The nanobody covered a patch of the UPF0102 protein DHH42_05930, from Eubacteriales, where a charged loop ran into a strand, bordered by a helix and the end of the chain. Every structure and change in binding described here was a model's prediction, and experiments might show otherwise.

Target sequence: MRAEGIRGESLAEGYLKSKGYKIIGRNEKLMGIEVDLIATAPDGDVCFIEVKSRTTYSYGYALEAVTPAKIARYKRFINLYTQIHRLYDKTLRIDVIAVSGDDVEHIENVGG

Starting nanobody sequence: DVQLVESGGGVVQPGGSLRLSCVASGYIDSDFILGWYRQAPGKEREKVAHILSSGSTGYADSAKGRFTISRDESKNTVYLQMNSLRPEDTAAYYCRASDRARLRMYWGQGTLVTVSS

Predicted starting complex, target first:
Amino acid sequence: MRAEGIRGESLAEGYLKSKGYKIIGRNEKLMGIEVDLIATAPDGDVCFIEVKSRTTYSYGYALEAVTPAKIARYKRFINLYTQIHRLYDKTLRIDVIAVSGDDVEHIENVGG
Amino acid sequence: DVQLVESGGGVVQPGGSLRLSCVASGYIDSDFILGWYRQAPGKEREKVAHILSSGSTGYADSAKGRFTISRDESKNTVYLQMNSLRPEDTAAYYCRASDRARLRMYWGQGTLVTVSS
Repeated sequence: MRAEGIRGESLAEGYLKSKGYKIIGRNEKLMGIEVDLIATAPDGDVCFIEVKSRTTYSYGYALEAVTPAKIARYKRFINLYTQIHRLYDKTLRIDVIAVSGDDVEHIENVGG
Repeated sequence: DVQLVESGGGVVQPGGSLRLSCVASGYIDSDFILGWYRQAPGKEREKVAHILSSGSTGYADSAKGRFTISRDESKNTVYLQMNSLRPEDTAAYYCRASDRARLRMYWGQGTLVTVSS
């Protein structure tokens, strides 16, 4: 993982904690699929989070970086992760956190 | 897709009771989690209660012992029975249906509950 990606994930984690999220996983890998952050939201939702760093390139790419193929990969990860951790009573969602400099944008529930 | 319509909100005195109803239209299967959430003025939305297709339920600490979530599958309706209401229960109450298989969430429009003397 590049140093900028590590910084982006640290900023995302700090943002999430400031909003009452509890981080329960970092860079988790199952079946060759890696999820950047996994967190429990204050309302109990379990969030599978893609962190995108956008330091110098352009605006708006958080949504563009989450392709249908990426969503499908996340869904496969979530299915197995759910079975391993027995999360059958939890609402699950895919979120994106876009980091630009020190700014953080959190886009909830991009999986649908 | 799923559409949710809440009803049953109103103005009640402290210590009173209300029953909220949430009628769902559309397909709901065993992969759904149904729940009630609320948002008081100036505060973040918070979970109140949920119910699984198995009938298993869960409650926020603030609701435990006073609120009961239940479901009538024949009417495709979820209820929240609210007893011993307090002024701090004043909020807009929202029904949510959460499709775990498709990772989709559906929200109702909300129904207002005001608890005041």

Numbering ran sequentially along each chain, without an antibody scheme. Most of the starting interface came from the binder's CDR3, which lay across target residues Leu87 to Ile94 and reached Asp45, Lys75, Asn109 and Gly112. Binder Ile33 in CDR1 and Leu52 in CDR2 met the target loop around Asp89, and framework Tyr37 touched target Asp43. Each variant was made from the running best, initially the starting design, and compared with it.

Ser98Gly with Arg100Ser, both in CDR3, was predicted to bind far more weakly, with no reliable pose. Binder Ser98 had hydrogen-bonded to target Thr91, while Arg100 had bonded to the backbone of target Leu87 and Lys90 and rested against Tyr88. Glycine has no hydroxyl, and serine is probably too short to replace arginine's reach.

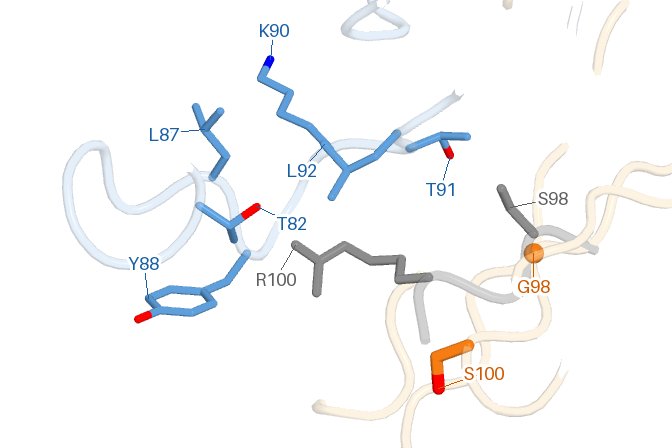
Arg100Ser and Ser98Gly laid onto the earlier pose near target Leu87, Tyr88, Lys90 and Thr91, with old side chains gray, new ones orange and target residues blue. These views use one predicted model apiece and draw its polar contacts as dashes; the description keeps to bonds found in a majority of the models.

The CDR3 pair Arg96Thr and Arg102Trp was also predicted to bind much more weakly and could not be placed confidently. Binder Arg96 had formed a salt bridge with target Asp45 and a hydrogen bond with Thr91, whereas Arg102 only grazed target Lys75, Gly111 and Gly112. Losing the salt bridge seemed the likelier cause.

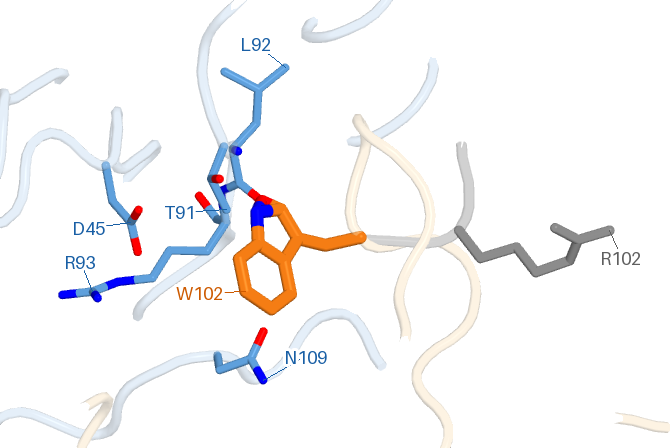
Arg102Trp, shown with target Asp45, Thr91, Arg93 and Asn109.

Combining Leu52Val with Arg100Tyr gave far weaker predicted binding and no dependable pose. Valine shortened the CDR2 side chain that had leaned on target Asp89. Tyrosine kept bulk at binder position 100, but lacks the charged, multiple hydrogen-bond donors that suit arginine to backbone carbonyls.

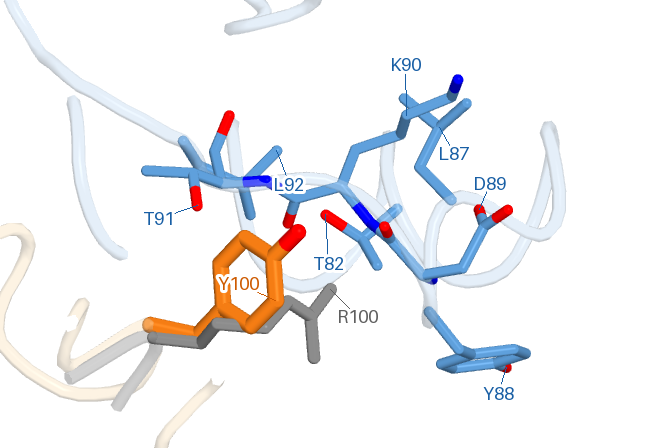
Arg100Tyr laid onto the earlier pose beside target Leu87, Tyr88 and Lys90.

A variant carrying Ile33Asp and Met105Thr was predicted to bind far more weakly, its position left uncertain. Binder Ile33 had lain against target Asp89 and Lys90, so an aspartate there risked repulsion from Asp89. In CDR3, threonine shortened the flexible methionine that had spanned target Thr91, Arg93 and Asn109.

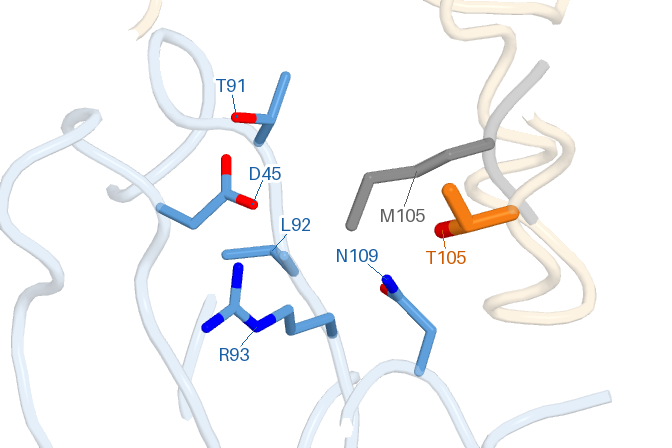
Met105Thr with target Thr91, Arg93 and Asn109.

With Ile33Val and Arg104Asn, predicted binding was again much weaker and no convincing complex emerged. Valine trimmed just a methyl group from the contact with the target loop, and asparagine replaced a CDR3 arginine that had touched target Gly112. These modest contacts did not explain so large a loss.

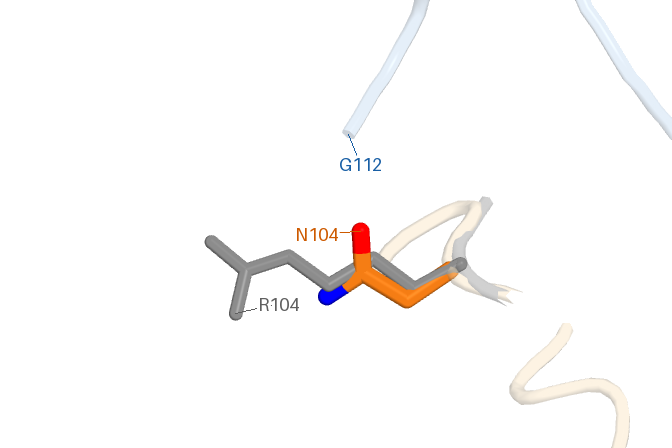
Arg104Asn laid onto the earlier pose next to target Gly112.

Leu52Arg with Ser98Val was predicted to bind far more weakly and lacked a trustworthy pose. An arginine at binder position 52 could in principle pair with target Asp89, but would also approach Lys90. Valine put a branched side chain where a small serine had met target Thr91, and may have crowded it.

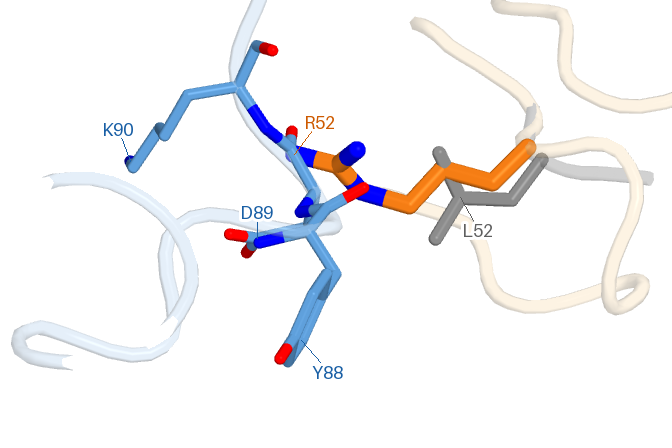
Leu52Arg laid onto the earlier pose near target Tyr88, Asp89 and Lys90.

Arg96Lys and Met105Arg together were predicted to bind more weakly. Binder Lys96 kept the salt bridge to target Asp45 but lost contact with Thr91. Binder Arg105 also paired with Asp45 and still touched Arg93 and Asn109, but it left Thr91 and brought its positive charge close to that of target Arg93. Binder Tyr37 lost target Asp43 as well. The added salt bridge apparently did not cover these costs, so the starting design remained the running best.

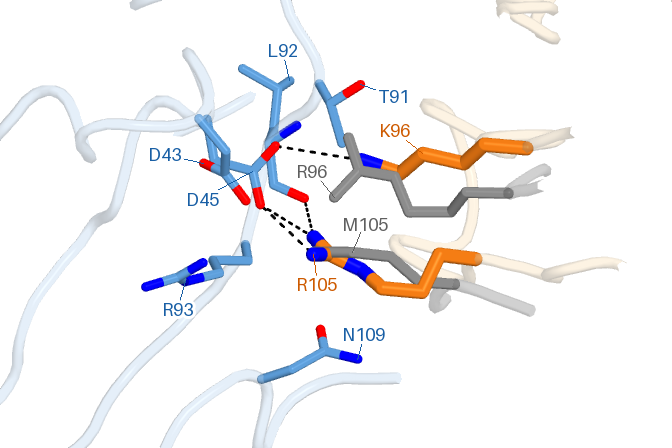
Met105Arg and Arg96Lys among target Asp43, Asp45, Thr91, Arg93 and Asn109.

Phe32Trp with Ser98Ala was predicted to bind more tightly and became the running best. Binder Ala98 still sat against target Thr91 without serine's hydrogen bond, which showed that this bond was dispensable. Neither aromatic residue at CDR1 position 32 made steady contact with the target. The gain could have come from a snug methyl group or from better support of the binder's loops.

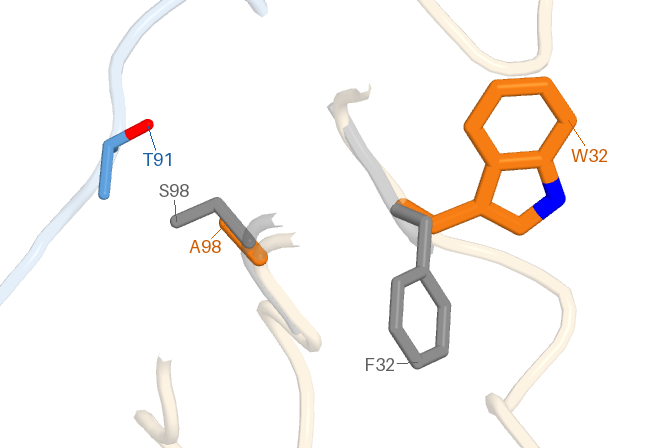
Ser98Ala and Phe32Trp, with target Thr91.

Ala98Gly plus Met105Ala was predicted to bind more weakly than this new running best. Binder Gly98 only brushed target Thr91, and Ala105 exchanged methionine's side-chain contacts for a backbone hydrogen bond to target Asn109. Binder Arg96 also lost Thr91 and came close to the like charge of target Arg93. Binder Arg104 gained a bond to the Asn109 backbone and Ile33 gained contact with target Asp89, but uncovering Thr91 probably mattered more.

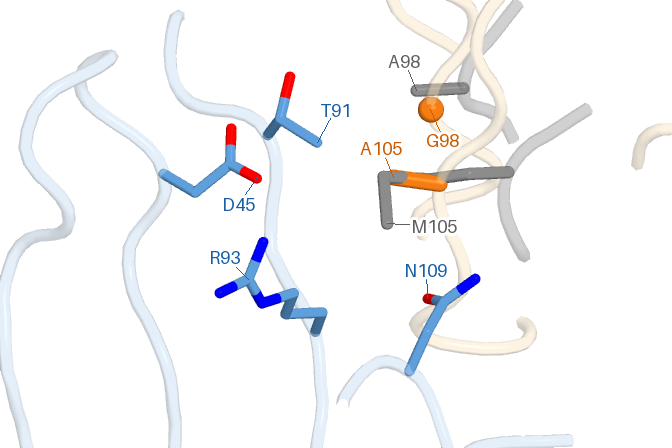
Met105Ala and Ala98Gly near target Thr91, Arg93 and Asn109.

At the same positions, Ala98Pro and Met105Phe gave far weaker predicted binding, with no settled pose. Both original residues had touched target Thr91. Proline may have distorted the CDR3 backbone, and a rigid ring may have fitted poorly where methionine could bend.

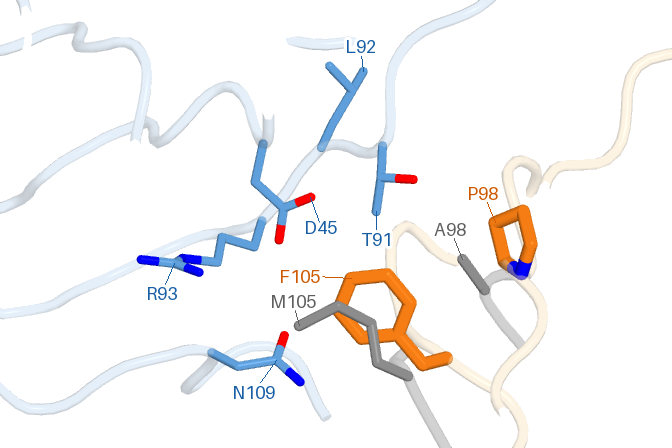
Met105Phe and Ala98Pro near target Thr91, Arg93 and Asn109.

The variant with Arg96Gly and Leu103Met was predicted to bind much more weakly and could not be positioned reliably. Glycine removed the side chain that held target Asp45 and Thr91. Methionine was a milder change to the CDR3 leucine lying against target Lys75, Leu92 and Ile94, and any effect it had was masked.

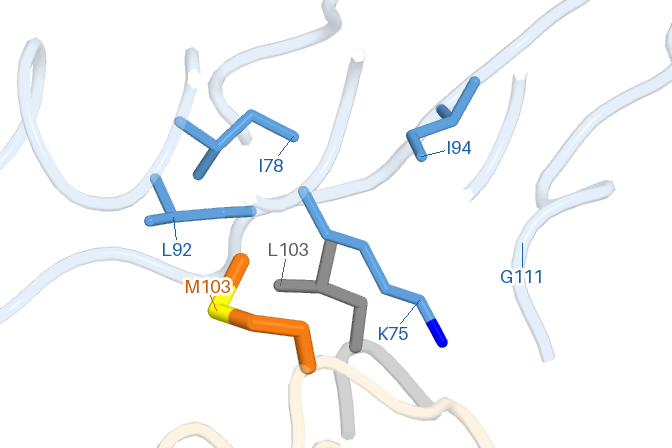
Leu103Met beside target Lys75, Ile78, Leu92 and Ile94.

Asp29Ser with Met105Ser was predicted to bind about as tightly as the running best and was not kept. CDR1 position 29 had no lasting target contact in either form. Binder Ser105 only skimmed target Thr91 and Asn109, and Arg96 lost its hydrogen bond to Thr91. Meanwhile, binder Arg45 formed a salt bridge with target Asp43, and Ile33 gained contact with Asp89. These gains may have offset the losses, so methionine was not indispensable.

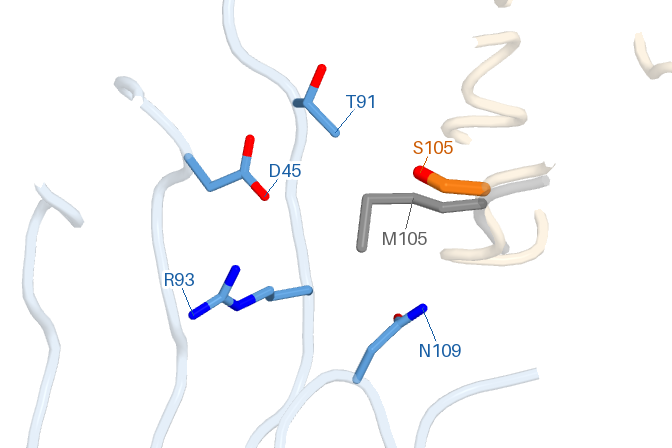
Met105Ser with target Thr91, Arg93 and Asn109.

Predicted binding was weaker for Arg96Lys with Arg104Gln. This time binder Lys96 kept both the salt bridge to target Asp45 and the hydrogen bond to Thr91. Binder Gln104 still touched target Gly112, and Ile33 added Asp89, so the contacts did not explain the decline. Lysine's smaller charged tip, or the charge lost at position 104, may have contributed.

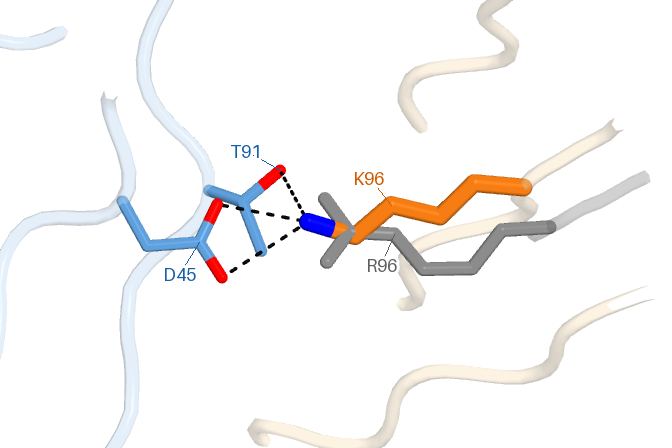
Arg96Lys with target Asp45 and Thr91.

Ile33Gln paired with Arg100Val was predicted to bind far more weakly, without a credible pose. Glutamine put a polar group where binder Ile33 had rested on target Lys90. The valine side chain could make none of Arg100's hydrogen bonds to the target backbone, a plausible reason for much of the loss.

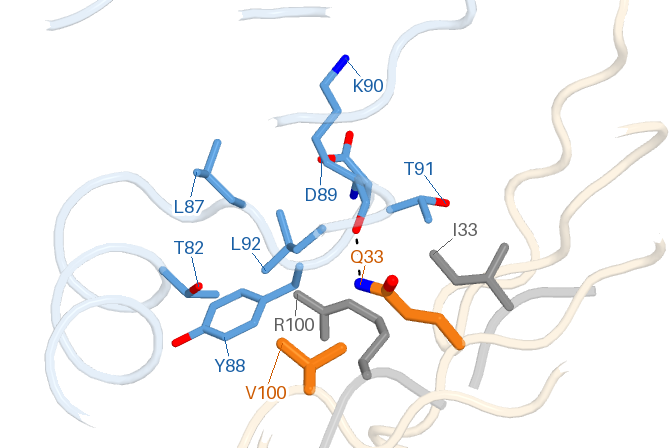
Ile33Gln and Arg100Val along the target loop from Leu87 to Thr91.

Ile33Gln with Arg96Gly was likewise predicted to bind far more weakly, and its placement was uncertain. The variant altered the contact with target Lys90 and gave up the salt bridge to Asp45. Both mutations had appeared in earlier large losses, so their shares could not be separated.

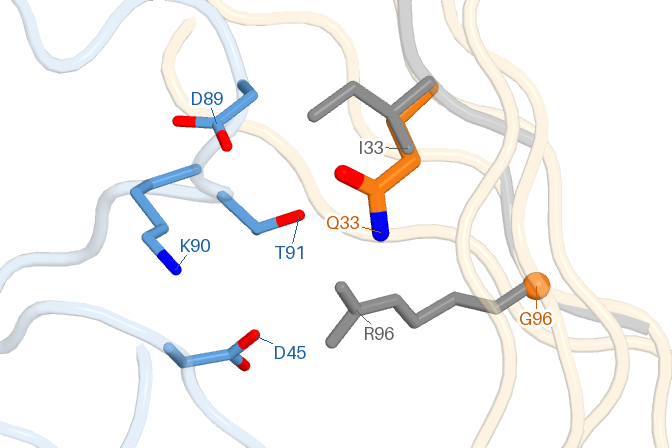
Ile33Gln and Arg96Gly laid onto the earlier pose near target Asp45, Asp89, Lys90 and Thr91.

Asp29Ser with Leu103Phe was predicted to bind more tightly, and both mutations passed into the running best. Binder Phe103 kept leucine's contacts with target Lys75 and Leu92 and reached Ile78 on the helix in place of Ile94. The larger ring probably filled this hydrophobic spot between helix and strand more fully. Binder Ser29 again made no steady contact, though an indirect contribution remained possible.

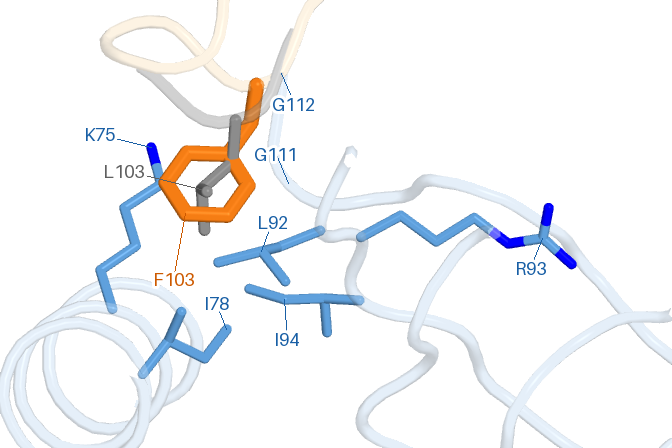
Leu103Phe among target Lys75, Ile78, Leu92 and Ile94.

The CDR1 mutations Ile28Leu and Leu34Ile were predicted to bind more tightly as a pair and were carried forward. Neither position had a steady target contact before or after, so the contacts offered no explanation. Moving the side-chain branch points may have adjusted the loop that presents binder Ile33.

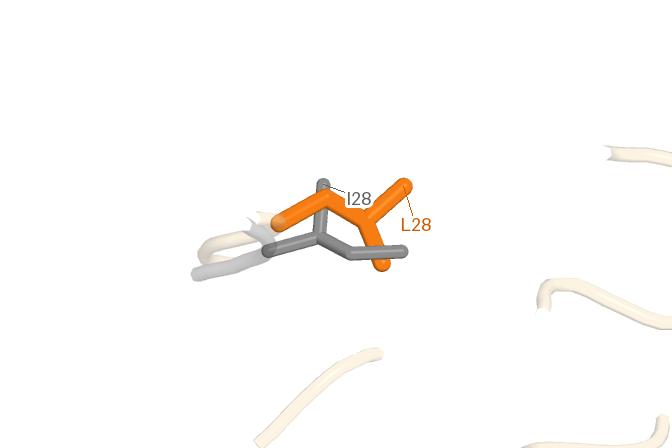
Ile28Leu, with no target residue close enough to be drawn.

Arg96Ser with Arg102Ser was predicted to bind much more weakly and yielded no reliable pose. Binder Arg102 had only fleeting contact with target Gly111 and Gly112, whereas serine at position 96 could not replace the salt bridge to target Asp45. That matched the other variants with an uncharged residue at 96.

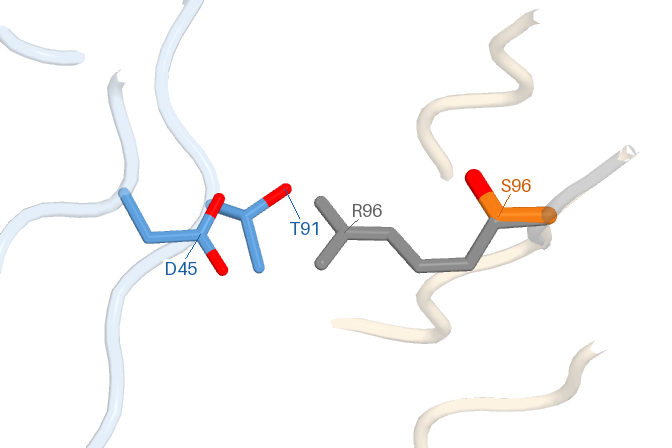
Arg96Ser laid onto the earlier pose near target Asp45 and Thr91.

The best design overall therefore carried Ile28Leu, Asp29Ser, Phe32Trp, Leu34Ile, Ser98Ala and Leu103Phe. It was predicted to bind far more tightly than the start, with a confidently modelled interface that also included a backbone hydrogen bond from binder Phe103 to target Asn109.

Final nanobody sequence: DVQLVESGGGVVQPGGSLRLSCVASGYLSSDWIIGWYRQAPGKEREKVAHILSSGSTGYADSAKGRFTISRDESKNTVYLQMNSLRPEDTAAYYCRAADRARFRMYWGQGTLVTVSS

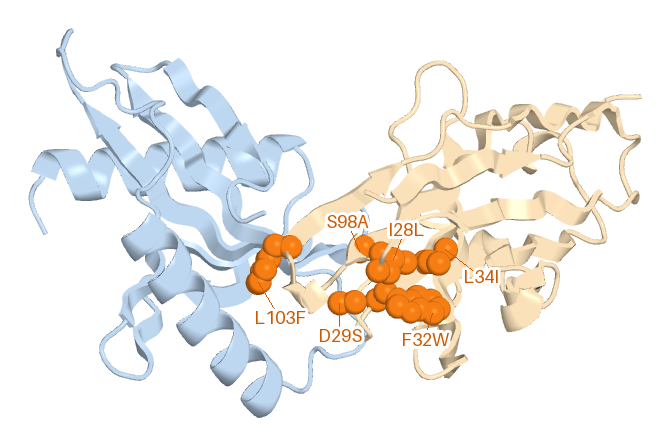
The whole final complex, with the target pale blue, the binder pale orange and the side chains that differ from the start as orange spheres.

Since mutations always came in pairs, the lessons for single positions remained inferences. The predictions favored a binder whose CDR3 carried the interface through two arginines: Arg96 to hold target Asp45 and Thr91, and Arg100 to bond to the backbone of target Leu87 and Lys90. Lysine at 96 came with plain losses, and uncharged residues at either position with large ones. The predictions also favored a small alanine at binder position 98 against target Thr91, and a large hydrophobic ring at 103 against target Lys75, Ile78 and Leu92. Flexible, uncharged Met105 suited the surface over target Thr91, Arg93 and Asn109, although serine was tolerated in one pairing.

Around that core, the predictions favored keeping binder Ile33 and Leu52 on the target loop at Asp89 and Lys90, and Arg104 by target Gly112, while conservative CDR1 changes away from the contact surface could still help. They argued against removing either key arginine, putting glycine, valine or proline at binder position 98, making position 33 polar, or bringing extra positive charge close to target Arg93.